# Design review: a minibinder against the Clp protease proteolytic subunit

The target is the ATP-dependent Clp protease proteolytic subunit from Bacillota.

Target sequence: MRKFWSFSDEGNIRTLRIEGQIADETWFGDEVTPQLFKNDLNAGKGDITLWINSPGGDVFAAAQIYNMLMDYKENVHVIIDGLAASAASVIAMAGTTVSMSPVAMMMIHNPWTIAQGEAKDMEKIIEMLGEIKESIVNAYELRTGLSRAKISHLMDSESWFNARKAVELGFADKILSVKMNLKKN

Starting binder sequence: SRRRRLLARQQEYFVKIARLKGELLESALARSSDEEERAMLTKAIARLQAIFDDFSAIFERQFARIDAEES

Co-folded model of the target and the binder:
């Protein structure tokens, strides 16, 4: 499984990149990717610049990363440079600040899964998807201040936001200038 | 406070998600006869417990942080 994150440290500046599919490798006995992420996060200090270009992935892994970033003592400056879709948009909500490049997109939708098992397992999966949605709505509510009903409606509709719309709704704070250094803002 | 209430809800959702995920893993283990799959599921269950314990500490720190920053 390809690692979807990378850290690089130069002095007191930490650059974190989340690119591609967010995964949890517990099914095949490998170390959980959130655990490896935690180790890298704790290996350094200082403000983090977090670049995101991801279509999403495993929502439980994303929830773990979100909470680890919220627990981080220094600032997390999120830059969406390309796409922050689904589970990746949830991770973006952990930022102290959230900026988007002018052509970046954000997408939010309801959690979904593919599952197999007995009927009682399906009932548990339906319940788990409900709790996952509530957790996601909670993270968006904290960032945007929008009502839970409004957020839920946007998720039901599978909403795509360009950078301007994301700022208007409160999912992002600002749009990076095309003439400025994208590593600053 | 609003931030504290949202954090409390986040903790509640995490606990429920972890419990349900654990129950699903146990159900999958109970049905499995493949030795490699069983070993992987047993390991996943143990890791889920470790994740739950770690996150209990994370939420505790976040509550303390909010209380220190707000009145």
């Amino acid at each position: 499984m390809r690692k979807f994150w990378s850290f690089s440290d130069e002095g007191n500046i930490r650059t974190l990149r989340i690119e591609g599919q967010i995964a949890d490798e517990t099914w095949f006995g490998d170390e959980v990717t959130p655990q490896l992420f935690k180790n890298d996060l704790n290996a350094g200090k200082g403000d983090i610049t977090l670049w995101i270009n991801s279509p999403g992935g495993d929502v439980f892994a994303a929830a773990q990363i979100y909470n680890m970033l919220m627990d981080y003592k220094e600032n997390v400056h999120v830059i969406i440079d390309g796409l922050a879709a689904s589970a990746a948009s949830v991770i973006a909500m952990a930022g102290t600040t959230v900026s988007m490049s002018p052509v970046a997109m954000m997408m939010i939708h309801n959690p979904w899964t593919i599952a197999q098992g007995e009927a009682k397992d399906m009932e548990k999966i339906i319940e788990m998807l409900g709790e996952i949605k509530e957790s996601i709505v909670n993270a968006y509510e904290l960032r945007t201040g929008l009502s839970r009903a409004k957020i839920s409606h946007l998720m039901d509709s599978e909403s795509w936001f360009n950078a301007r719309k994301a700022v208007e709704l409160g999912f992002a704070d600002k749009i990076l200038s095309v003439k400025m250094n994208l590593k600053k803002n | 406070s609003r931030r504290r209430r949202l954090l409390a809800r986040q903790q509640e959702y995490f606990v429920k998600i972890a419990r349900l995920k654990g129950e699903l893993l146990e159900s999958a283990l109970a049905r499995s006869s493949d030795e490699e799959e069983r070993a992987m599921l047993t390991k996943a269950i143990a890791r889920l417990q470790a994740i739950f314990d770690d996150f209990s500490a994370i939420f505790e720190r976040q509550f303390a942080r909010i209380d220190a920053e707000e009145s």

All structures and outcomes described here are computed predictions, and none has been confirmed by experiment.

## The second helix at target Asp71

The first design mutates arginine 61 to leucine on the binder's second helix, where the arginine forms a salt bridge with target Asp71. The result is a large predicted loss, and the starting sequence remains the working design. With leucine here, the binder cannot be placed on the target with confidence, so there are no new contacts to interpret. Leucine cannot pair with a carboxylate, which suggests that the salt bridge helps to position this helix.

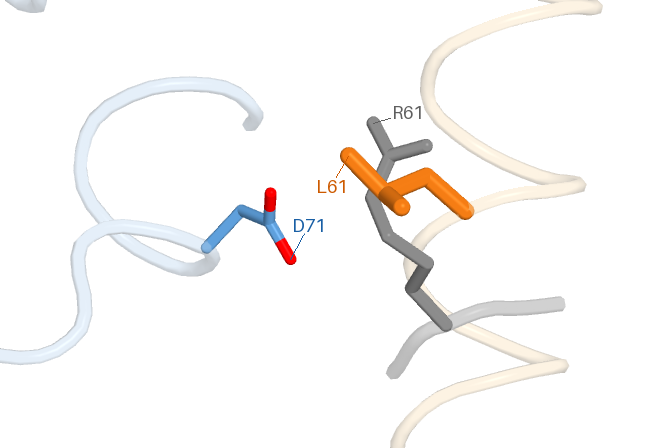
Arginine 61 to leucine beside target Asp71, with the old side chain in gray, the new one in orange and the target in blue. Dashes in these pictures mark polar contacts in a single prediction; the text counts only contacts that most of the models share.

## The first helix along target Glu134 to Leu142

Near the start of the binder's first helix, leucine 6 is mutated to tyrosine. The leucine rests against target Asn138, Glu141 and Leu142 and has a backbone hydrogen bond to Asn138. This design outperforms the starting sequence in silico and becomes the working design.

Tyrosine keeps those contacts while its neighbours adjust. Binder Arg2 gains a hydrogen bond to the backbone of target Leu142, and binder Arg9 and Gln10 settle against target Asn138 and Tyr66, respectively. Hydrogen bonds are lost from binder Gln10 to target Asn138 and from binder Tyr13 to target Arg148. The larger ring may seat this end of the helix more snugly.

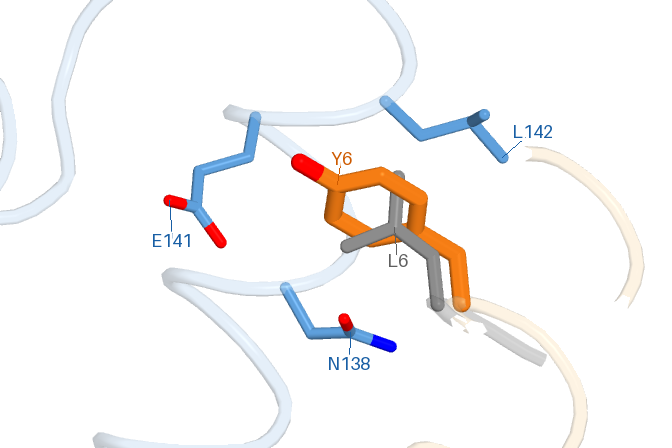
Leucine 6 to tyrosine, with target Asn138, Glu141 and Leu142.

With Tyr6 carried forward, the next design changes binder tyrosine 13 to phenylalanine, two turns along the helix. The tyrosine lies across target Glu134, Ser135 and Asn138. The design ranks lower, and Tyr13 stays. Phenylalanine covers the same residues, but binder Arg2 loses its hydrogen bond to target Leu142, and binder Tyr6 and Gln10 lose their packing against target Asn138 and Tyr66, respectively. The tyrosine hydroxyl may suit this polar surface, although it has no steady hydrogen bond to the target in the working design.

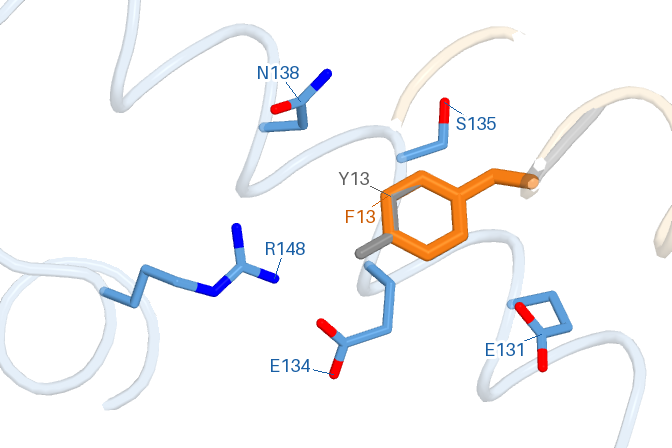
Tyrosine 13 to phenylalanine, with target Glu131, Glu134, Ser135, Asn138 and Arg148.

## The second helix along target Gln64 to Asp71

On the binder's second helix, glutamine 62 is mutated to alanine. The glutamine sits against target Met70 and Asp71. This design ranks far lower and is set aside. Alanine only grazes Asp71, and on the other helix binder Tyr6 loses its packing against target Asn138 while binder Gln10 regains a hydrogen bond to it. A methyl group is probably too short to cover the surface that glutamine reaches, and it offers no polar group.

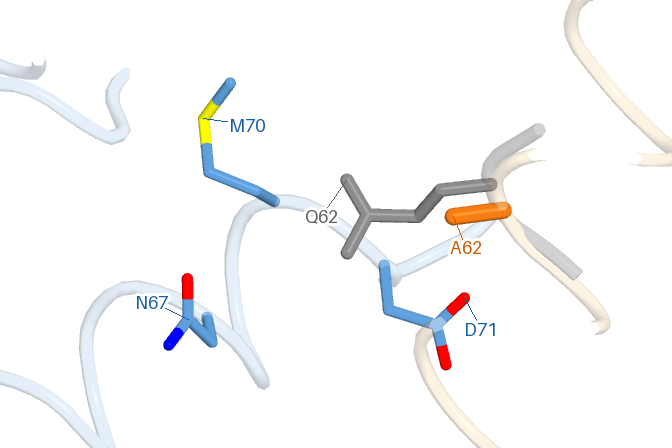
Glutamine 62 to alanine, with target Asn67, Met70 and Asp71.

Two turns earlier, the next mutation takes binder phenylalanine 55 to arginine. The ring lies against target Gln64, Asn67 and Met68. A large predicted loss follows, leaving the working design unchanged. No reliable arrangement of the complex emerges, so contacts cannot explain the result. One possibility is that a long, positively charged side chain is hard to accommodate among these uncharged residues, where it would shed water without a close countercharge.

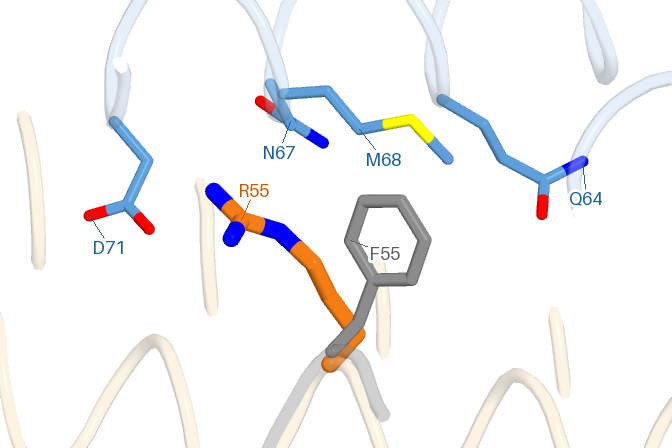
Phenylalanine 55 to arginine, with target Gln64, Asn67, Met68 and Asp71.

## The middle of the interface, around target Ser135 and Gln64

Back on the first helix, binder tyrosine 13 is mutated to alanine, removing the ring that spans target Glu134, Ser135 and Asn138. The design underperforms by a wide margin in silico and is not kept. Alanine reaches only Ser135. Binder Lys21 gains contact with target Met128, but the start of the helix loosens: binder Arg2 and Tyr6 lose their hydrogen bonds to target Leu142 and Asn138, respectively, and binder Arg9 comes away from Asn138. The ring seems both to supply contact surface and to support the preceding turns.

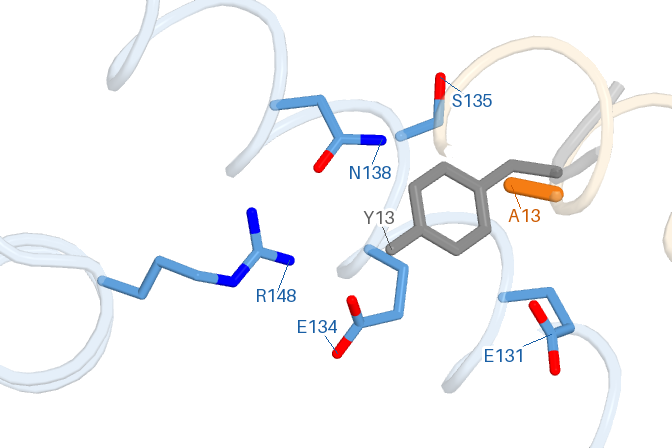
Tyrosine 13 to alanine, with target Glu131, Glu134, Ser135, Asn138 and Arg148.

The next design changes isoleucine 51 to glutamate on the binder's second helix, where the isoleucine touches target Phe60 and Gln64. It ranks lower, so isoleucine is retained. Glutamate makes only glancing contact with target Pro34 and Gln64. Binder Phe14 also loses contact with target Phe60, as does binder Gln10 with target Tyr66. A carboxylate probably disturbs the nonpolar cluster that both binder helices form around Phe60.

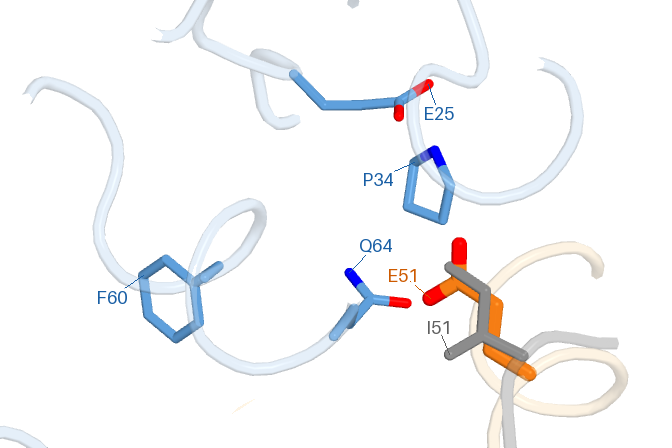
Isoleucine 51 to glutamate, with target Glu25, Pro34, Phe60 and Gln64.

Mutating binder tyrosine 13 to tryptophan puts a larger ring system where the tyrosine meets target Glu134, Ser135 and Asn138. The predicted loss is large, and the mutation is dropped. Tryptophan keeps those contacts and adds a hydrogen bond to target Glu131. However, binder Arg2, Arg9 and Gln10 lose the contacts that arrived with Tyr6. The bulkier ring may shift the helix, at a cost that the new hydrogen bond does not repay.

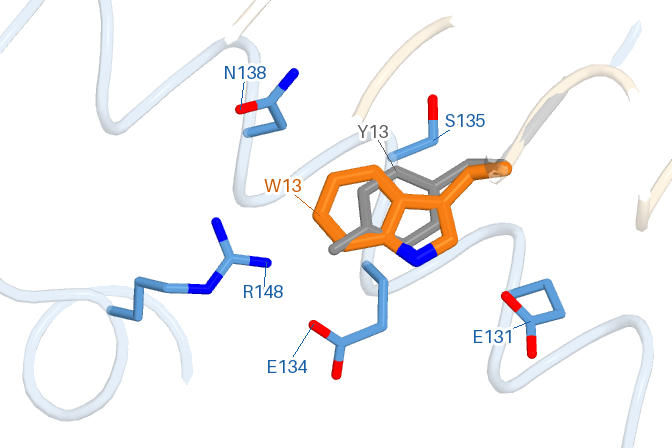
Tyrosine 13 to tryptophan, with target Glu131, Glu134, Ser135, Asn138 and Arg148.

On the second helix, binder phenylalanine 55 is mutated to glutamine, replacing the ring that contacts target Gln64, Asn67 and Met68. This gives a predicted gain, and the working design now carries both Tyr6 and Gln55.

Glutamine stays against Gln64, gives up Met68 and forms a hydrogen bond with Asn67. Elsewhere, binder Gln10 hydrogen-bonds to target Asn138, binder Lys21 meets target Met128, and binder Arg47 hydrogen-bonds to the backbone of target Asp24. A neutral amide plausibly matches the target's own amides, offering hydrogen bonding that phenylalanine lacks without the charge and length of arginine.

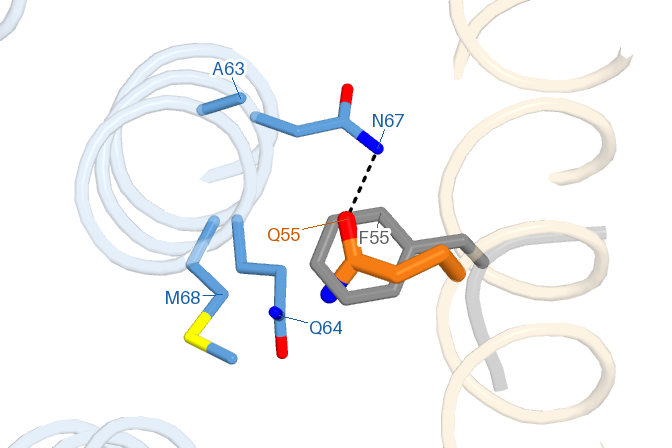
Phenylalanine 55 to glutamine, with target Ala63, Gln64, Asn67 and Met68.

## The first helix along target Asp121 to Met128

Farther along the binder's first helix, leucine 24 is mutated to alanine. The leucine nestles among target Asp121, Lys124, Ile125 and Met128. This design underperforms the working design in silico, and Leu24 remains. Alanine has no lasting contact with the target. Binder Leu20 and Glu23 also stop packing against target Lys124, and binder Ser27 loses its hydrogen bond to target Asp121. Leucine's nonpolar bulk likely anchors this stretch and keeps its neighbours within reach of their partners.

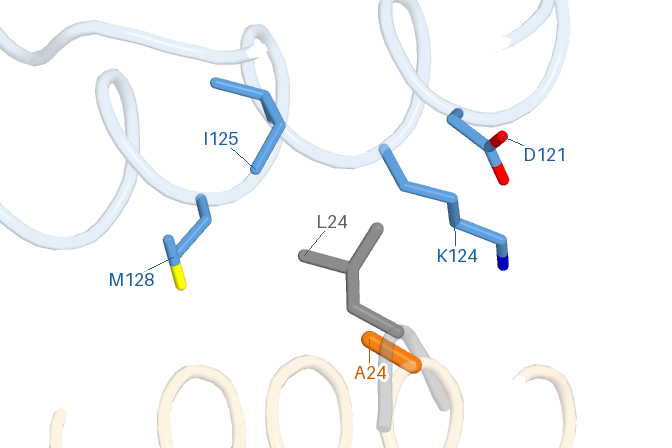
Leucine 24 to alanine, with target Asp121, Lys124, Ile125 and Met128.

## The outer stretches of the second helix

Early in the binder's second helix, methionine 40 is mutated to lysine. The methionine touches target Trp27 and Phe28 in the starting complex but has no consistent partner in the working design. The ranking is essentially unchanged, and the mutation is not adopted. Lysine finds no steady partner either, which suggests that this position contributes little to the current interface.

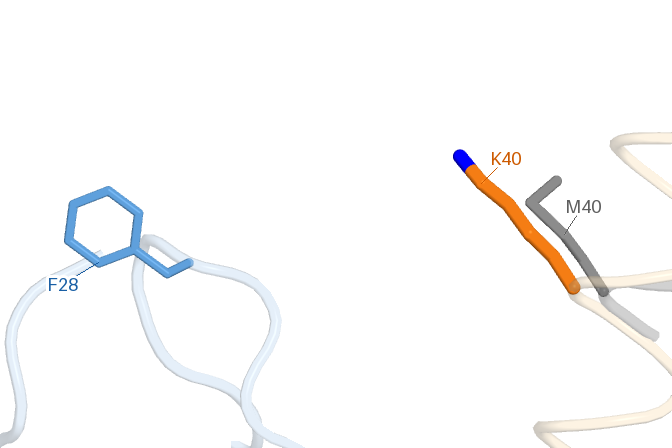
Methionine 40 to lysine, with target Phe28.

Toward the other end of that helix, binder arginine 65 is mutated to alanine. The arginine forms a salt bridge with target Asp71 and a hydrogen bond to its backbone. This design ranks about level with the working design, which keeps Arg65. Alanine merely brushes target Lys73, binder Arg61 comes close to that lysine's like charge, and binder Arg47 loses its links to target Asp24. The Arg65 bridge may be dispensable because Arg61 is still available to pair with Asp71.

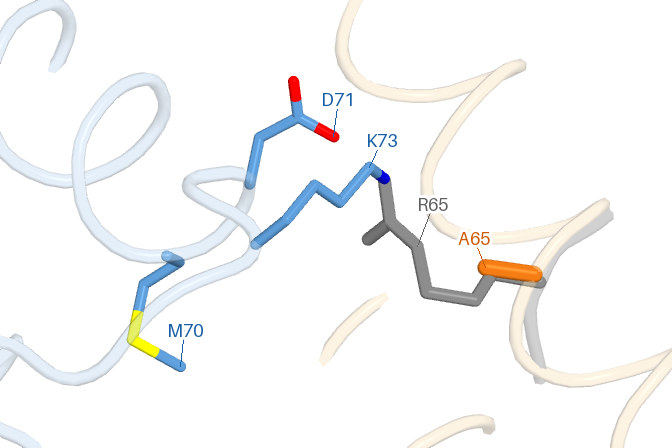
Arginine 65 to alanine, with target Met70, Asp71 and Lys73.

The next mutation takes binder glutamine 62 to aspartate. In the current working design, this glutamine hydrogen-bonds to target Asn67 as well as lying against Met70 and Asp71. The design ranks far lower and is discarded. Aspartate loses Asn67 and Met70 and places its negative charge against Asp71. Binder Ile58 gains contact with target Met68, but binder Tyr6 loses its packing against target Asn138, and binder Arg47 parts from target Asp24. Charge repulsion probably contributes, though the alanine result suggests that losing glutamine's reach and amide is already costly.

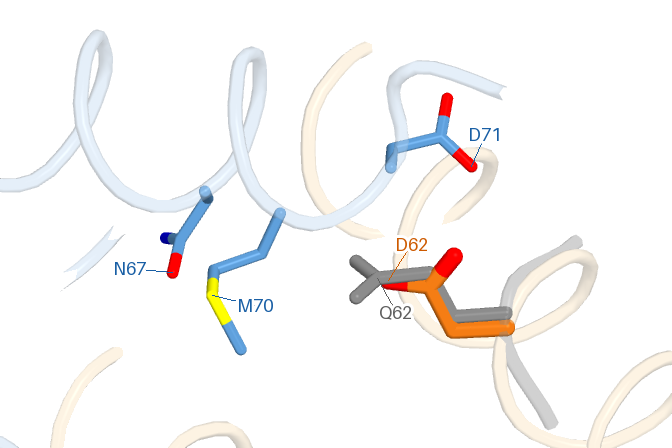
Glutamine 62 to aspartate, with target Asn67, Met70 and Asp71.

Earlier in the helix, binder arginine 47 is mutated to glutamine. The arginine rests on target Val32 and engages target Asp24 through a salt bridge and a hydrogen bond to its backbone. There is no clear predicted gain or loss, and Arg47 stays. Glutamine makes no persistent contact with the target, so the arginine's interactions appear to add little. They may be exposed to water, which weakens the benefit of pairing charges.

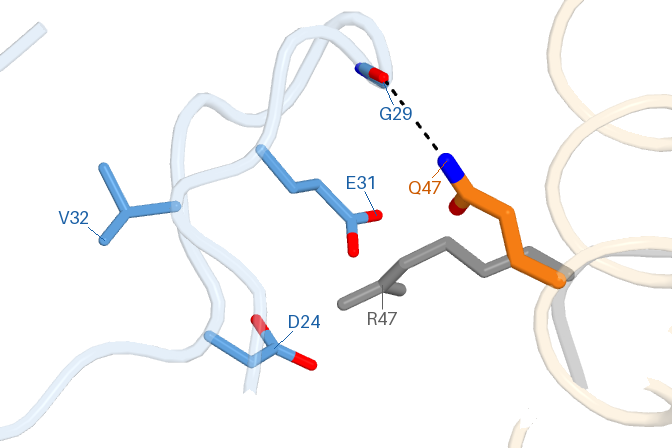
Arginine 47 to glutamine, with target Asp24, Gly29, Glu31 and Val32.

## The first helix at target Glu134, Ser135 and Asn138

The mutation of binder tyrosine 13 to phenylalanine recurs, now with Gln55 present. The tyrosine still lies over target Glu134, Ser135 and Asn138. The outcome is again a predicted loss, and the working design keeps tyrosine. Phenylalanine touches the same residues, while binder Arg47 gains contact with target Glu25 and loses its hydrogen bond to the backbone of Asp24. These distant shifts do not readily explain the result, but the same outcome in both backgrounds suggests that the hydroxyl matters.

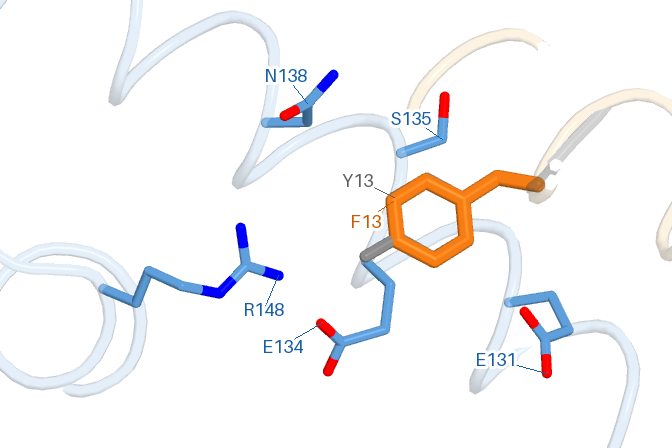
Tyrosine 13 to phenylalanine in the Gln55 background, with target Glu131, Glu134, Ser135, Asn138 and Arg148.

## The whole interface

The best design overall combines leucine 6 to tyrosine with phenylalanine 55 to glutamine. It ranks far higher than the starting sequence, and its interface is predicted with confidence.

Final binder sequence: SRRRRYLARQQEYFVKIARLKGELLESALARSSDEEERAMLTKAIARLQAIFDDQSAIFERQFARIDAEES

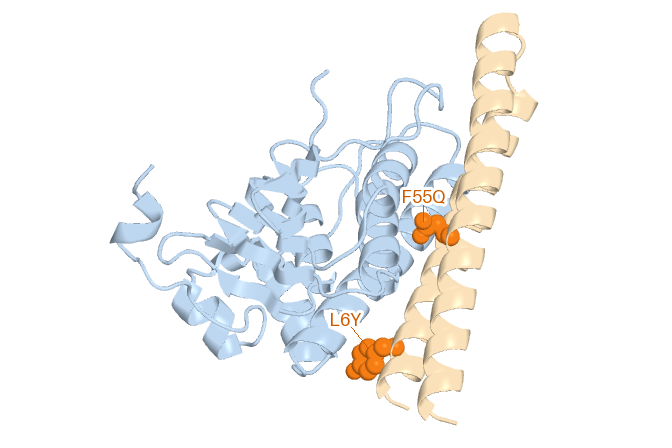
The final complex, with the target in pale blue, the binder in pale orange and the mutated side chains, Tyr6 and Gln55, as orange spheres.

On the binder's first helix, the predictions favor tyrosine over leucine at position 6, against target Asn138, Glu141 and Leu142. They favor tyrosine at position 13, where removing the hydroxyl ranks lower and removing or enlarging the ring ranks far lower. They also favor nonpolar bulk at binder position 24, beside target Ile125 and Met128, and at binder position 51, beside target Phe60. Binder Phe14, Ile17 and Leu48 join that cluster around Phe60, although no mutation tests them.

On the second helix, the predictions favor neutral glutamines at positions 55 and 62, both within hydrogen-bonding reach of target Asn67, and an arginine at position 61 to pair with target Asp71. Binder positions 40, 47 and 65 each tolerate the one substitution tried and look like the freest places for variation. The changes to avoid, by these predictions, are shortening Leu24 or Gln62, placing an acid at position 51 or 62, putting arginine at position 55, and trading the charge of Arg61 for leucine.